Designing an antibody Fv against glutathione S-transferase

The target is a glutathione S-transferase from Euteleostomi, possibly a single domain of the protein, and the binder is an antibody Fv with a heavy chain (HC) and a light chain (LC). Every structure and outcome here is a computed prediction, and none comes from an experiment.

Target sequence: MLMDGAEDFRTKYVGMIYQNYDTGKDKYIEELPDRLSKFEAILSHNKSGFLVGDKVSIADYSLFDVLLNHQVLCSSCLDSFPAVKSFVEKMAARPKIKAFLESDAYKKLPINGNGKQ

Starting design: VH: EVQLVESGGGLVQPGGSLRLSCAASGFTLSIYGIHWVRQAPGKGLEWVASINLLLEMISYADSVKGRFTISADTSKNTAYLQMNSLRAEDTAVYYCARDGPKVLRLNFRFGFAYWGQGTLVTVSS VL: DIQMTQSPSSLSASVGDRVTITCRASQSISDYLFAWYQQKPGKAPKLLIYSASSLASGVPSRFSGSRSGTDFTLTISSLQPEDFATYYCQQNNYHGVYTFGQGTKVELK

In silico complex, binder last:
Amino acid sequence: MLMDGAEDFRTKYVGMIYQNYDTGKDKYIEELPDRLSKFEAILSHNKSGFLVGDKVSIADYSLFDVLLNHQVLCSSCLDSFPAVKSFVEKMAARPKIKAFLESDAYKKLPINGNGKQ
Amino acid sequence: EVQLVESGGGLVQPGGSLRLSCAASGFTLSIYGIHWVRQAPGKGLEWVASINLLLEMISYADSVKGRFTISADTSKNTAYLQMNSLRAEDTAVYYCARDGPKVLRLNFRFGFAYWGQGTLVTVSS
Amino acid sequence: DIQMTQSPSSLSASVGDRVTITCRASQSISDYLFAWYQQKPGKAPKLLIYSASSLASGVPSRFSGSRSGTDFTLTISSLQPEDFATYYCQQNNYHGVYTFGQGTKVELK
């Protein structure tokens, strides 16, 4: 299930952030291309640019949200994944999302609850 | 503290209209999903409609499409359910509910974690 | 639409019994889009289990959730007096359409 893939990705990230950040971050980033390549393949294949069907879905917002955190974790992480990078740009350009991402309220939110990023 | 308070229920004749309100406090309504769920007397739960203004997602159960409209007023931190062309089978307690706490900055834990106490809508002659 | 069929529709049990409730989805669905609720008469529903198997805040450990194929199971390992209630499963179809099961009423024997 595509939603399961996005939630598994989020769970792995959250596990690293809250449970083994100091000793696990470098290995997590090293393994990140393998995880991103799976989403690259899916997004390259689906002509809509969404994960499920031809309309935006909960799976798309789940993947987008976790990818935003990954850009903070590693600013270059999407450079080799043009379909994933394009997906992030498409989602970020949605009018309500764009306004929120540019807002003071969003900018004041911590990336994670424990201060790690 | 997160709170949801429904209002606007009452007695109405078939074909009539009502507008339900869900007043939210303790959170900013425009960035969470808000849901209407109804329960007819002695029956189970039936999802009616959902709105998430930030994600631009609005959805309706087939049973209410074309008759009900969900909306929100961010200045009043209140969601609404406009119910038109009411039928006897719309008689129910109407709850509003919100998604669980944030997982990251945009998404929330699945499941309706916060509920109001409901408002009764009775559609009868 | 995805249909959610609960079984049994009702059951009678004694305090201390192990209770099992099943919710069958009409097609494959994500664990992460599945939840269980408890509702007592005259009260709003209460979220019990999210993501098929994770306990919501404040829910006792005697509650557990699991999945096998399209069958989701709620188990109460040792029924307590406060557990006599109606239980509902719920899912979402990725695009914001939610479906509840018809409910399972757990009554004192």

Residues are numbered sequentially along each chain, not by an antibody convention. In the starting design, HC residues 103 to 107 of CDR-H3 lie against the target's helices, around R10, Y61, F64, D65 and N69. CDR-H2 covers target I58, Y61, K96, I97 and F100, and HC I31 also touches F100. The LC meets the target's N-terminal end and the stretch from K55 to A59.

Each design is made from, and compared with, the incumbent, the best design so far.

1. Problem: What does HC R105W + LC H95Y, in CDR-H3 and CDR-L3, do to the starting design? Solution: It gives a far poorer predicted binder. HC R105 hydrogen-bonds to target D65, N69 and Y106 and lies against L109 and I111, while LC H95 bonds to the backbone of target K55. The variant cannot be placed reliably, so its contacts are unknown and neither substitution can be blamed alone.

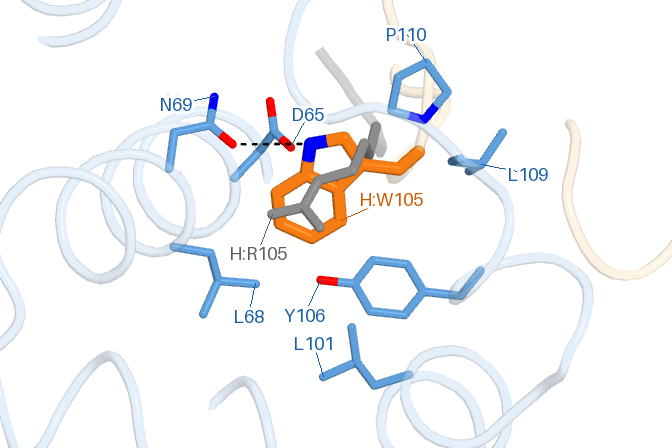
HC R105W is shown near target D65, N69 and Y106, with the old side chain gray, the new one orange and target residues blue. Here and below, any dashes link polar atoms that lie close in one sampled model; a bond that most other predictions lack is treated as absent in the text.

2. Problem: How does LC Y32P, in CDR-L1, fare? Solution: It ranks far lower. The tyrosine rests against target D4 and E7, and with proline no dependable binding arrangement emerges. Losing the ring and constraining the loop's backbone may both contribute.

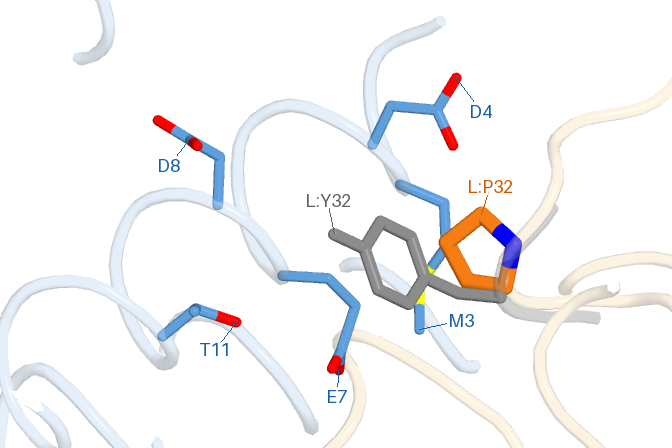
LC Y32P is laid onto the earlier design's pose, beside target D4, E7 and D8.

3. Problem: Is HC L54K + HC L106M, in CDR-H2 and CDR-H3, expected to help or hurt? Solution: It is expected to hurt badly. HC L54 touches target K96, I97 and F100, and HC L106 touches target F64, D65 and F100. The variant's placement is uncertain. A lysine probably suits neither this greasy patch nor the positive target K96, but the methionine may share the blame.

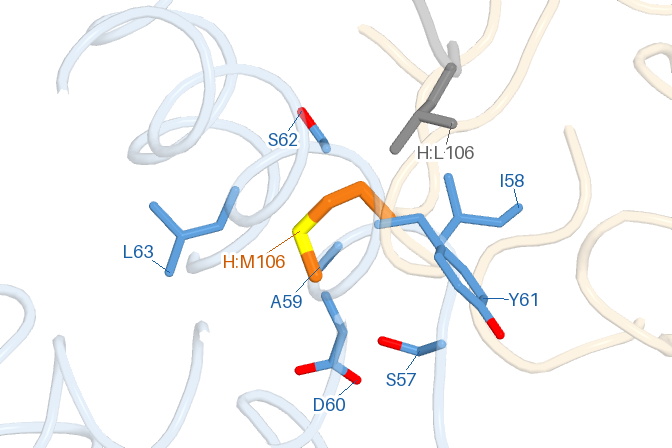
HC L106M is overlaid on the earlier design's pose, with target S57 through L63 drawn.

4. Problem: Where does HC R105N + LC S28L rank? Solution: Far below the incumbent. LC S28, in CDR-L1, only grazes target M1, whereas HC R105 reaches target N69, Y106, L109 and I111. Asparagine may be too short to do the same, although this paired change yields no trustworthy structure to check against.

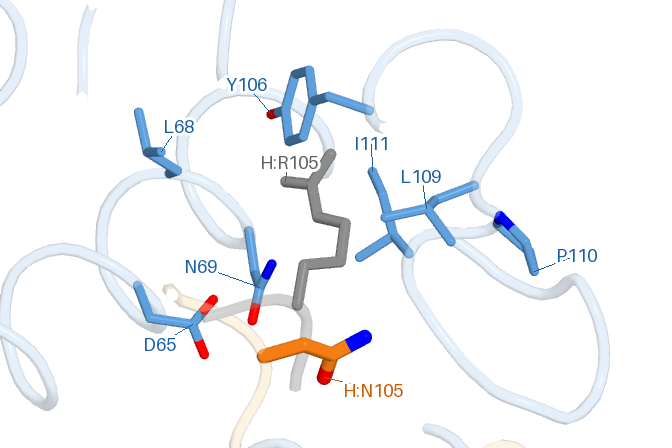
HC R105N appears with target D65, N69, Y106 and I111.

5. Problem: What follows from HC L55I + LC Y94I, in CDR-H2 and CDR-L3? Solution: The design ranks lower. HC I55 still touches target Y61 but lacks the leucine's backbone hydrogen bond to it. LC Y94 lies against target M1, M3 and A59 and bonds backbone to backbone with I58, while the isoleucine meets target E7 instead as the binder shifts. Branching close to the backbone may be awkward at either site.

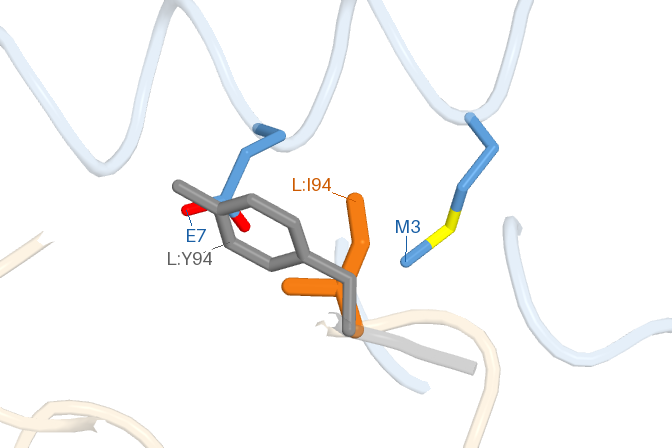
LC Y94I is shown with target M3 and E7, the old binder laid onto the new pose.

6. Problem: How does HC E56D + HC L106F compare with the incumbent? Solution: It is a poorer predicted binder. HC D56, in CDR-H2, adds a salt bridge to its contact with target K96, and HC F106 reaches further than leucine, to target L68, I97, L101 and Y106. However, HC R105 loses its hydrogen bond to target N69, and HC N107 loses its hold on target Y61. The new contacts may come at too high a cost to those neighbours.

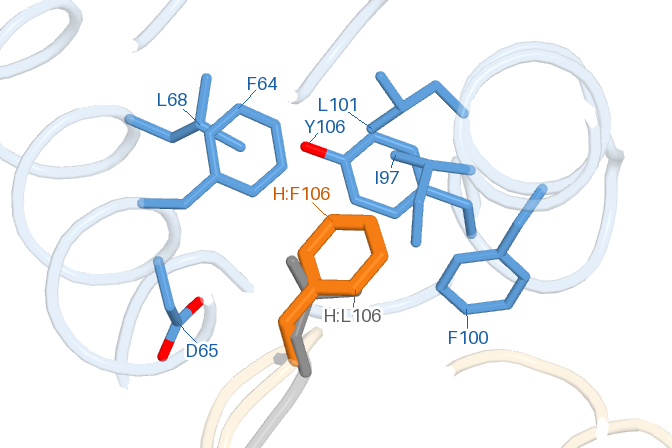
HC L106F sits among target F64, D65, L68, I97 and F100.

7. Problem: What does LC Y94L do by itself? Solution: It ranks higher and becomes the incumbent. Leucine keeps the backbone bond with target I58 and the contact with M3, trading M1 and A59 for V52. Elsewhere, LC Y32 gains a hydrogen bond to target D8, and HC N107 stops packing against target Y61. Leucine seems to fit this hydrophobic spot while preserving the backbone pairing that the isoleucine design lacks.

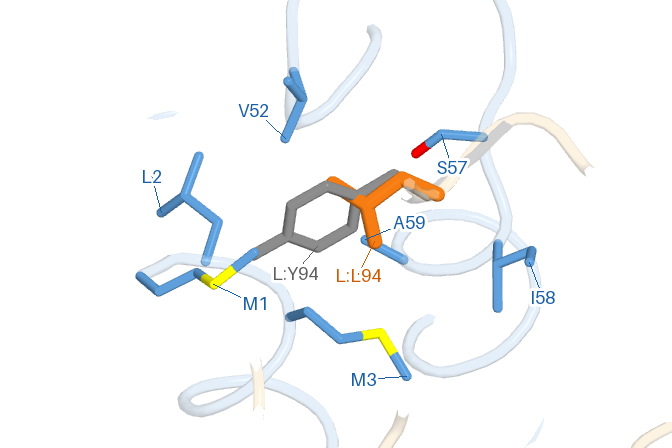
LC Y94L is drawn with target M1, M3, V52 and I58.

8. Problem: With LC L94 in place, what comes of HC M57F + HC F110Y? Solution: The result is a better predicted binder, and both substitutions carry forward. In CDR-H2, HC F57 keeps the methionine's contacts with target I58 and Y61 and adds target S57. In CDR-H3, HC Y110 settles against target I58, where phenylalanine makes no lasting contact. Fuller packing around I58 plausibly explains the gain, though the credit cannot be divided.

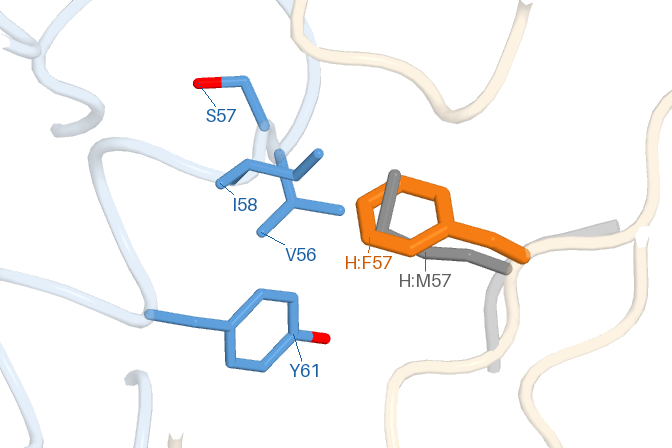
HC M57F faces target S57, I58 and Y61.

9. Problem: How does HC F112M + LC D31S, in CDR-H3 and CDR-L1, fare? Solution: The pair ranks higher, giving a new incumbent. HC residue 112 makes no consistent target contact in either form, and LC residue 31 only brushes target D4. Elsewhere, HC L104 gains target N69 and LC L33 and L94 gain packing against target I58, while LC S30 loses target M1 and LC H95 loses a backbone bond to target V56. Removing a negative charge near D4 may help, but the direct contacts do not explain the result.

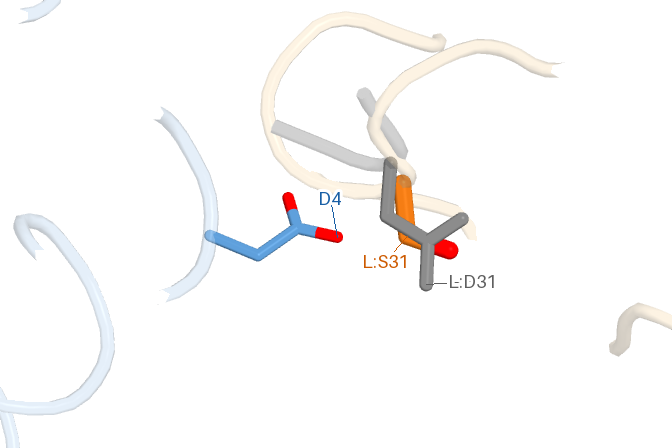
LC D31S is shown beside target D4.

10. Problem: Is HC L55V + LC S30D expected to help or hurt? Solution: It is expected to hurt greatly. Valine keeps the leucine's contacts with target Y61. LC S30 hydrogen-bonds to target D4, whereas aspartate bonds to the backbone of target M1 and packs more widely but brings like charges together at D4. HC R105 also loses its bond to target N69. Repulsion is a plausible cause, despite a new salt bridge from LC R67 to D4, but the valine is not cleared.

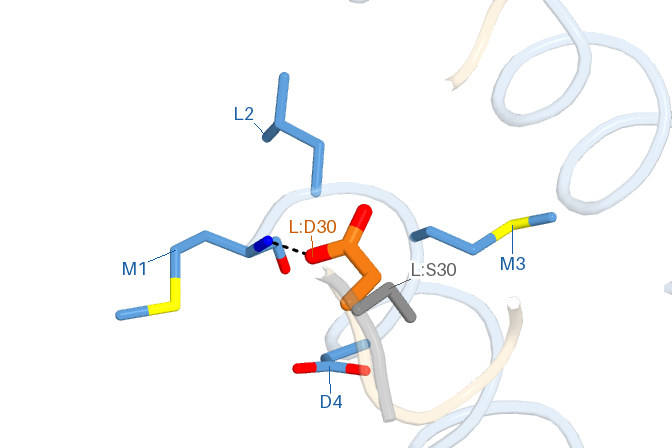
LC S30D lies next to target M1, M3 and D4.

11. Problem: What happens with HC R105F alone? Solution: It ranks lower. The ring leaves the arginine's partners, including target N69 and Y106, for the patch around target F64, I97 and F100. HC V103 loses target R10, and HC L104 loses target D65 and V66. Together with the tryptophan and asparagine designs, this suggests that the site needs both length and a polar tip.

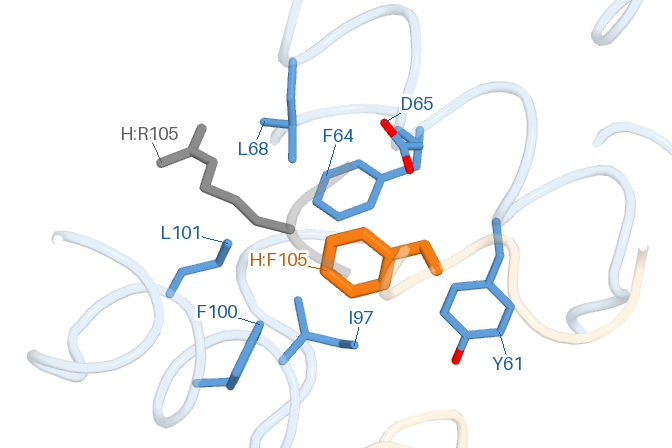
HC R105F appears with target F64, D65, I97 and F100, the old binder laid onto the new pose.

12. Problem: Where does HC L106F + LC I29K rank? Solution: It falls far below the incumbent. Phenylalanine adds target L101 but gives up the backbone hydrogen bond to target D65, and HC V103 and L104 lose contacts with target R10, D65 and V66. In CDR-L1, LC I29 skims target M1 and the lysine finds no stable partner. Both designs containing HC F106 disturb its neighbours, which hints that the ring is too bulky, though neither isolates it.

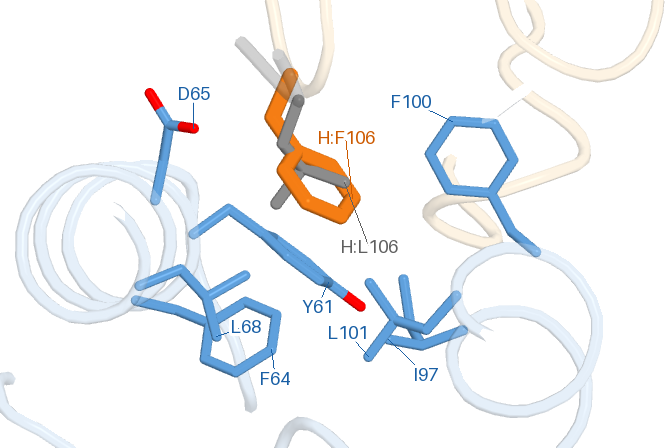
HC L106F is drawn with target F64, D65, F100 and L101.

13. Problem: What does HC L106P do alone? Solution: It makes a far poorer predicted binder. Leucine nestles against target F64, I97 and F100 and bonds through its backbone to D65. Proline merely touches D65, the binder shifts, and HC V103 and L104 again lose contacts. Proline has no backbone NH to donate and little reach, which probably accounts for the loss.

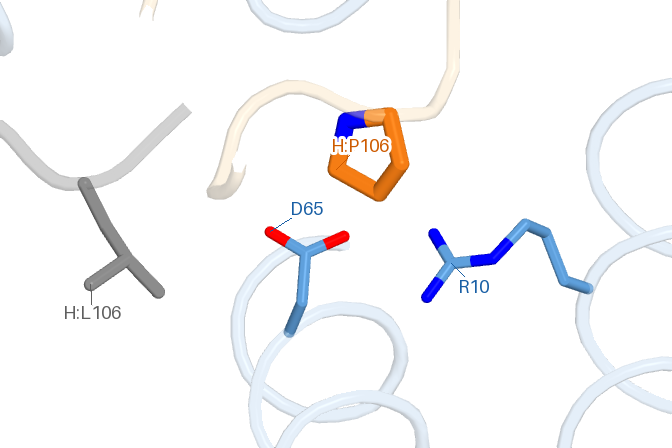
HC L106P is shown with target R10 and D65, the old binder laid onto the new pose.

14. Problem: How does HC N107S + LC L33I, in CDR-H3 and CDR-L1, compare? Solution: It ranks lower. Serine hydrogen-bonds to target D65 but lacks the asparagine's bond to the backbone of target Y61, perhaps because it is shorter. LC L33 lies against target M3 and I58, while isoleucine holds no lasting contact. Either loss could matter.

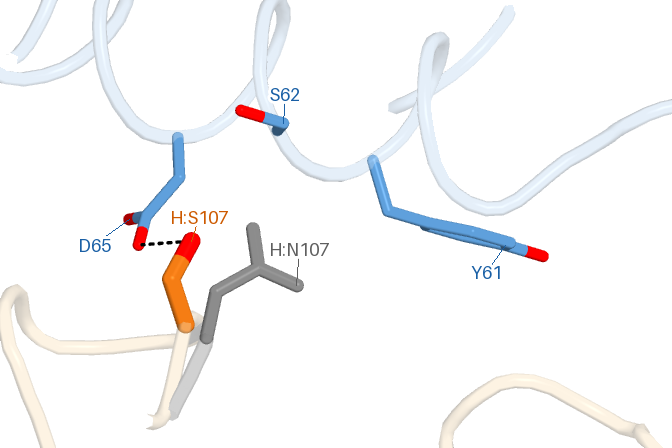
HC N107S sits by target Y61, S62 and D65.

15. Problem: What follows from HC L53F + HC F57S, both in CDR-H2? Solution: The pair is expected to hurt. HC residue 53 hardly meets target K96 in either form, but serine at 57 gives up the ring's packing against target S57, I58 and Y61. That loss is the likelier cause, although HC L54 also lets go of target K96.

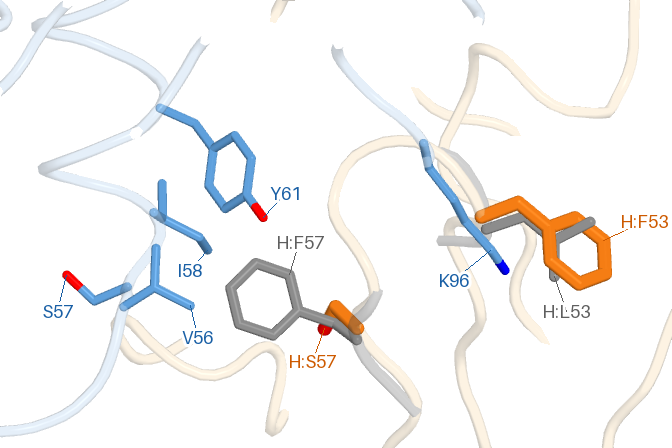
HC F57S + HC L53F is shown with target S57, I58, Y61 and K96.

16. Problem: How does HC F57I + LC L94Y fare? Solution: It is a poorer predicted binder. HC I57 keeps target S57 but loses I58 and Y61. The restored LC tyrosine keeps the backbone pairing with target I58 and adds hydrogen bonds to the backbone of target L2 and M3, yet no longer packs against I58. Covering I58 may be worth more than those added bonds.

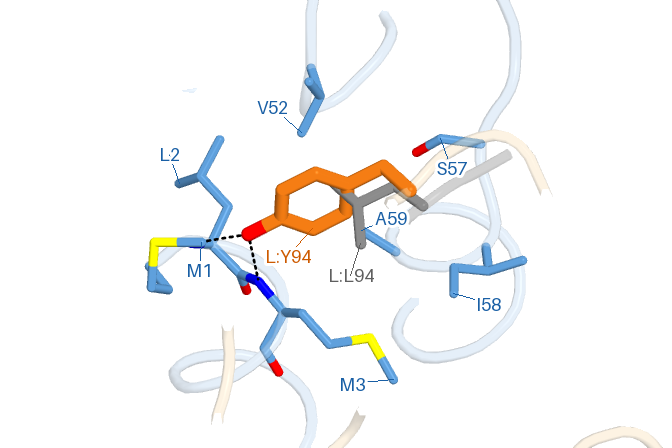
LC L94Y appears among target L2, M3, V52 and I58.

17. Problem: What does HC L55D do alone? Solution: It ranks far lower. Aspartate still touches target Y61 but loses the backbone hydrogen bond to it. The binder shifts, HC E56 loses its salt bridge to target R94 and its contact with K96, and HC V103 moves from target R10 to Y61. A charge is probably costly against this aromatic surface.

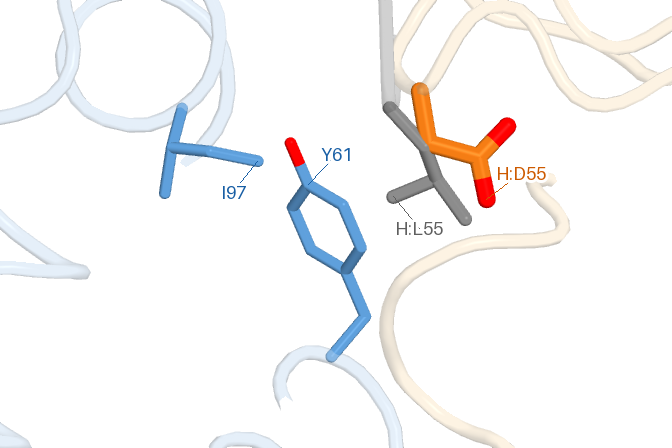
HC L55D is drawn with target Y61 and I97.

The best design overall is design 9, which carries HC M57F + HC F110Y + HC F112M + LC D31S + LC Y94L. It ranks far higher than the starting design, and its interface is predicted with confidence.

Final design: VH: EVQLVESGGGLVQPGGSLRLSCAASGFTLSIYGIHWVRQAPGKGLEWVASINLLLEFISYADSVKGRFTISADTSKNTAYLQMNSLRAEDTAVYYCARDGPKVLRLNFRYGMAYWGQGTLVTVSS VL: DIQMTQSPSSLSASVGDRVTITCRASQSISSYLFAWYQQKPGKAPKLLIYSASSLASGVPSRFSGSRSGTDFTLTISSLQPEDFATYYCQQNNLHGVYTFGQGTKVELK

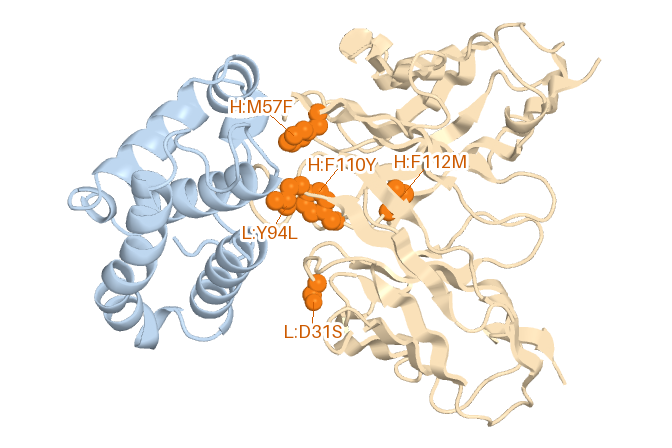
The whole final complex shows the target in pale blue and the binder in pale orange, with side chains that differ from the start as orange spheres.

The predictions favor a binder that keeps CDR-H3 fitted around target D65. HC L106 and N107 bond to it through their backbones, and HC L104 packs alongside. Leucine is preferred at HC 106 for the patch of target F64, I97 and F100, and the long, polar arginine at HC 105 for reaching target N69 and Y106.

They also favor hydrophobic cover over target M3, I58 and Y61: aromatic rings at HC 57 and 110, and leucines at HC 55, LC 33 and LC 94, with LC 94 paired backbone to backbone with I58. Facing the acidic target D4, E7 and D8, they prefer neutral serines at LC 30 and 31 and tyrosine at LC 32. Several of these preferences rest on paired substitutions and are less certain for that reason.

The predictions disfavor proline at HC 106 or LC 32 and aspartate at HC 55. Less directly, they argue against negative charge beside target D4, a bulky ring at HC 106, and swapping interface leucines for isoleucine or valine. Extra contacts at one position are not expected to help when they cost the neighbouring residues their hold.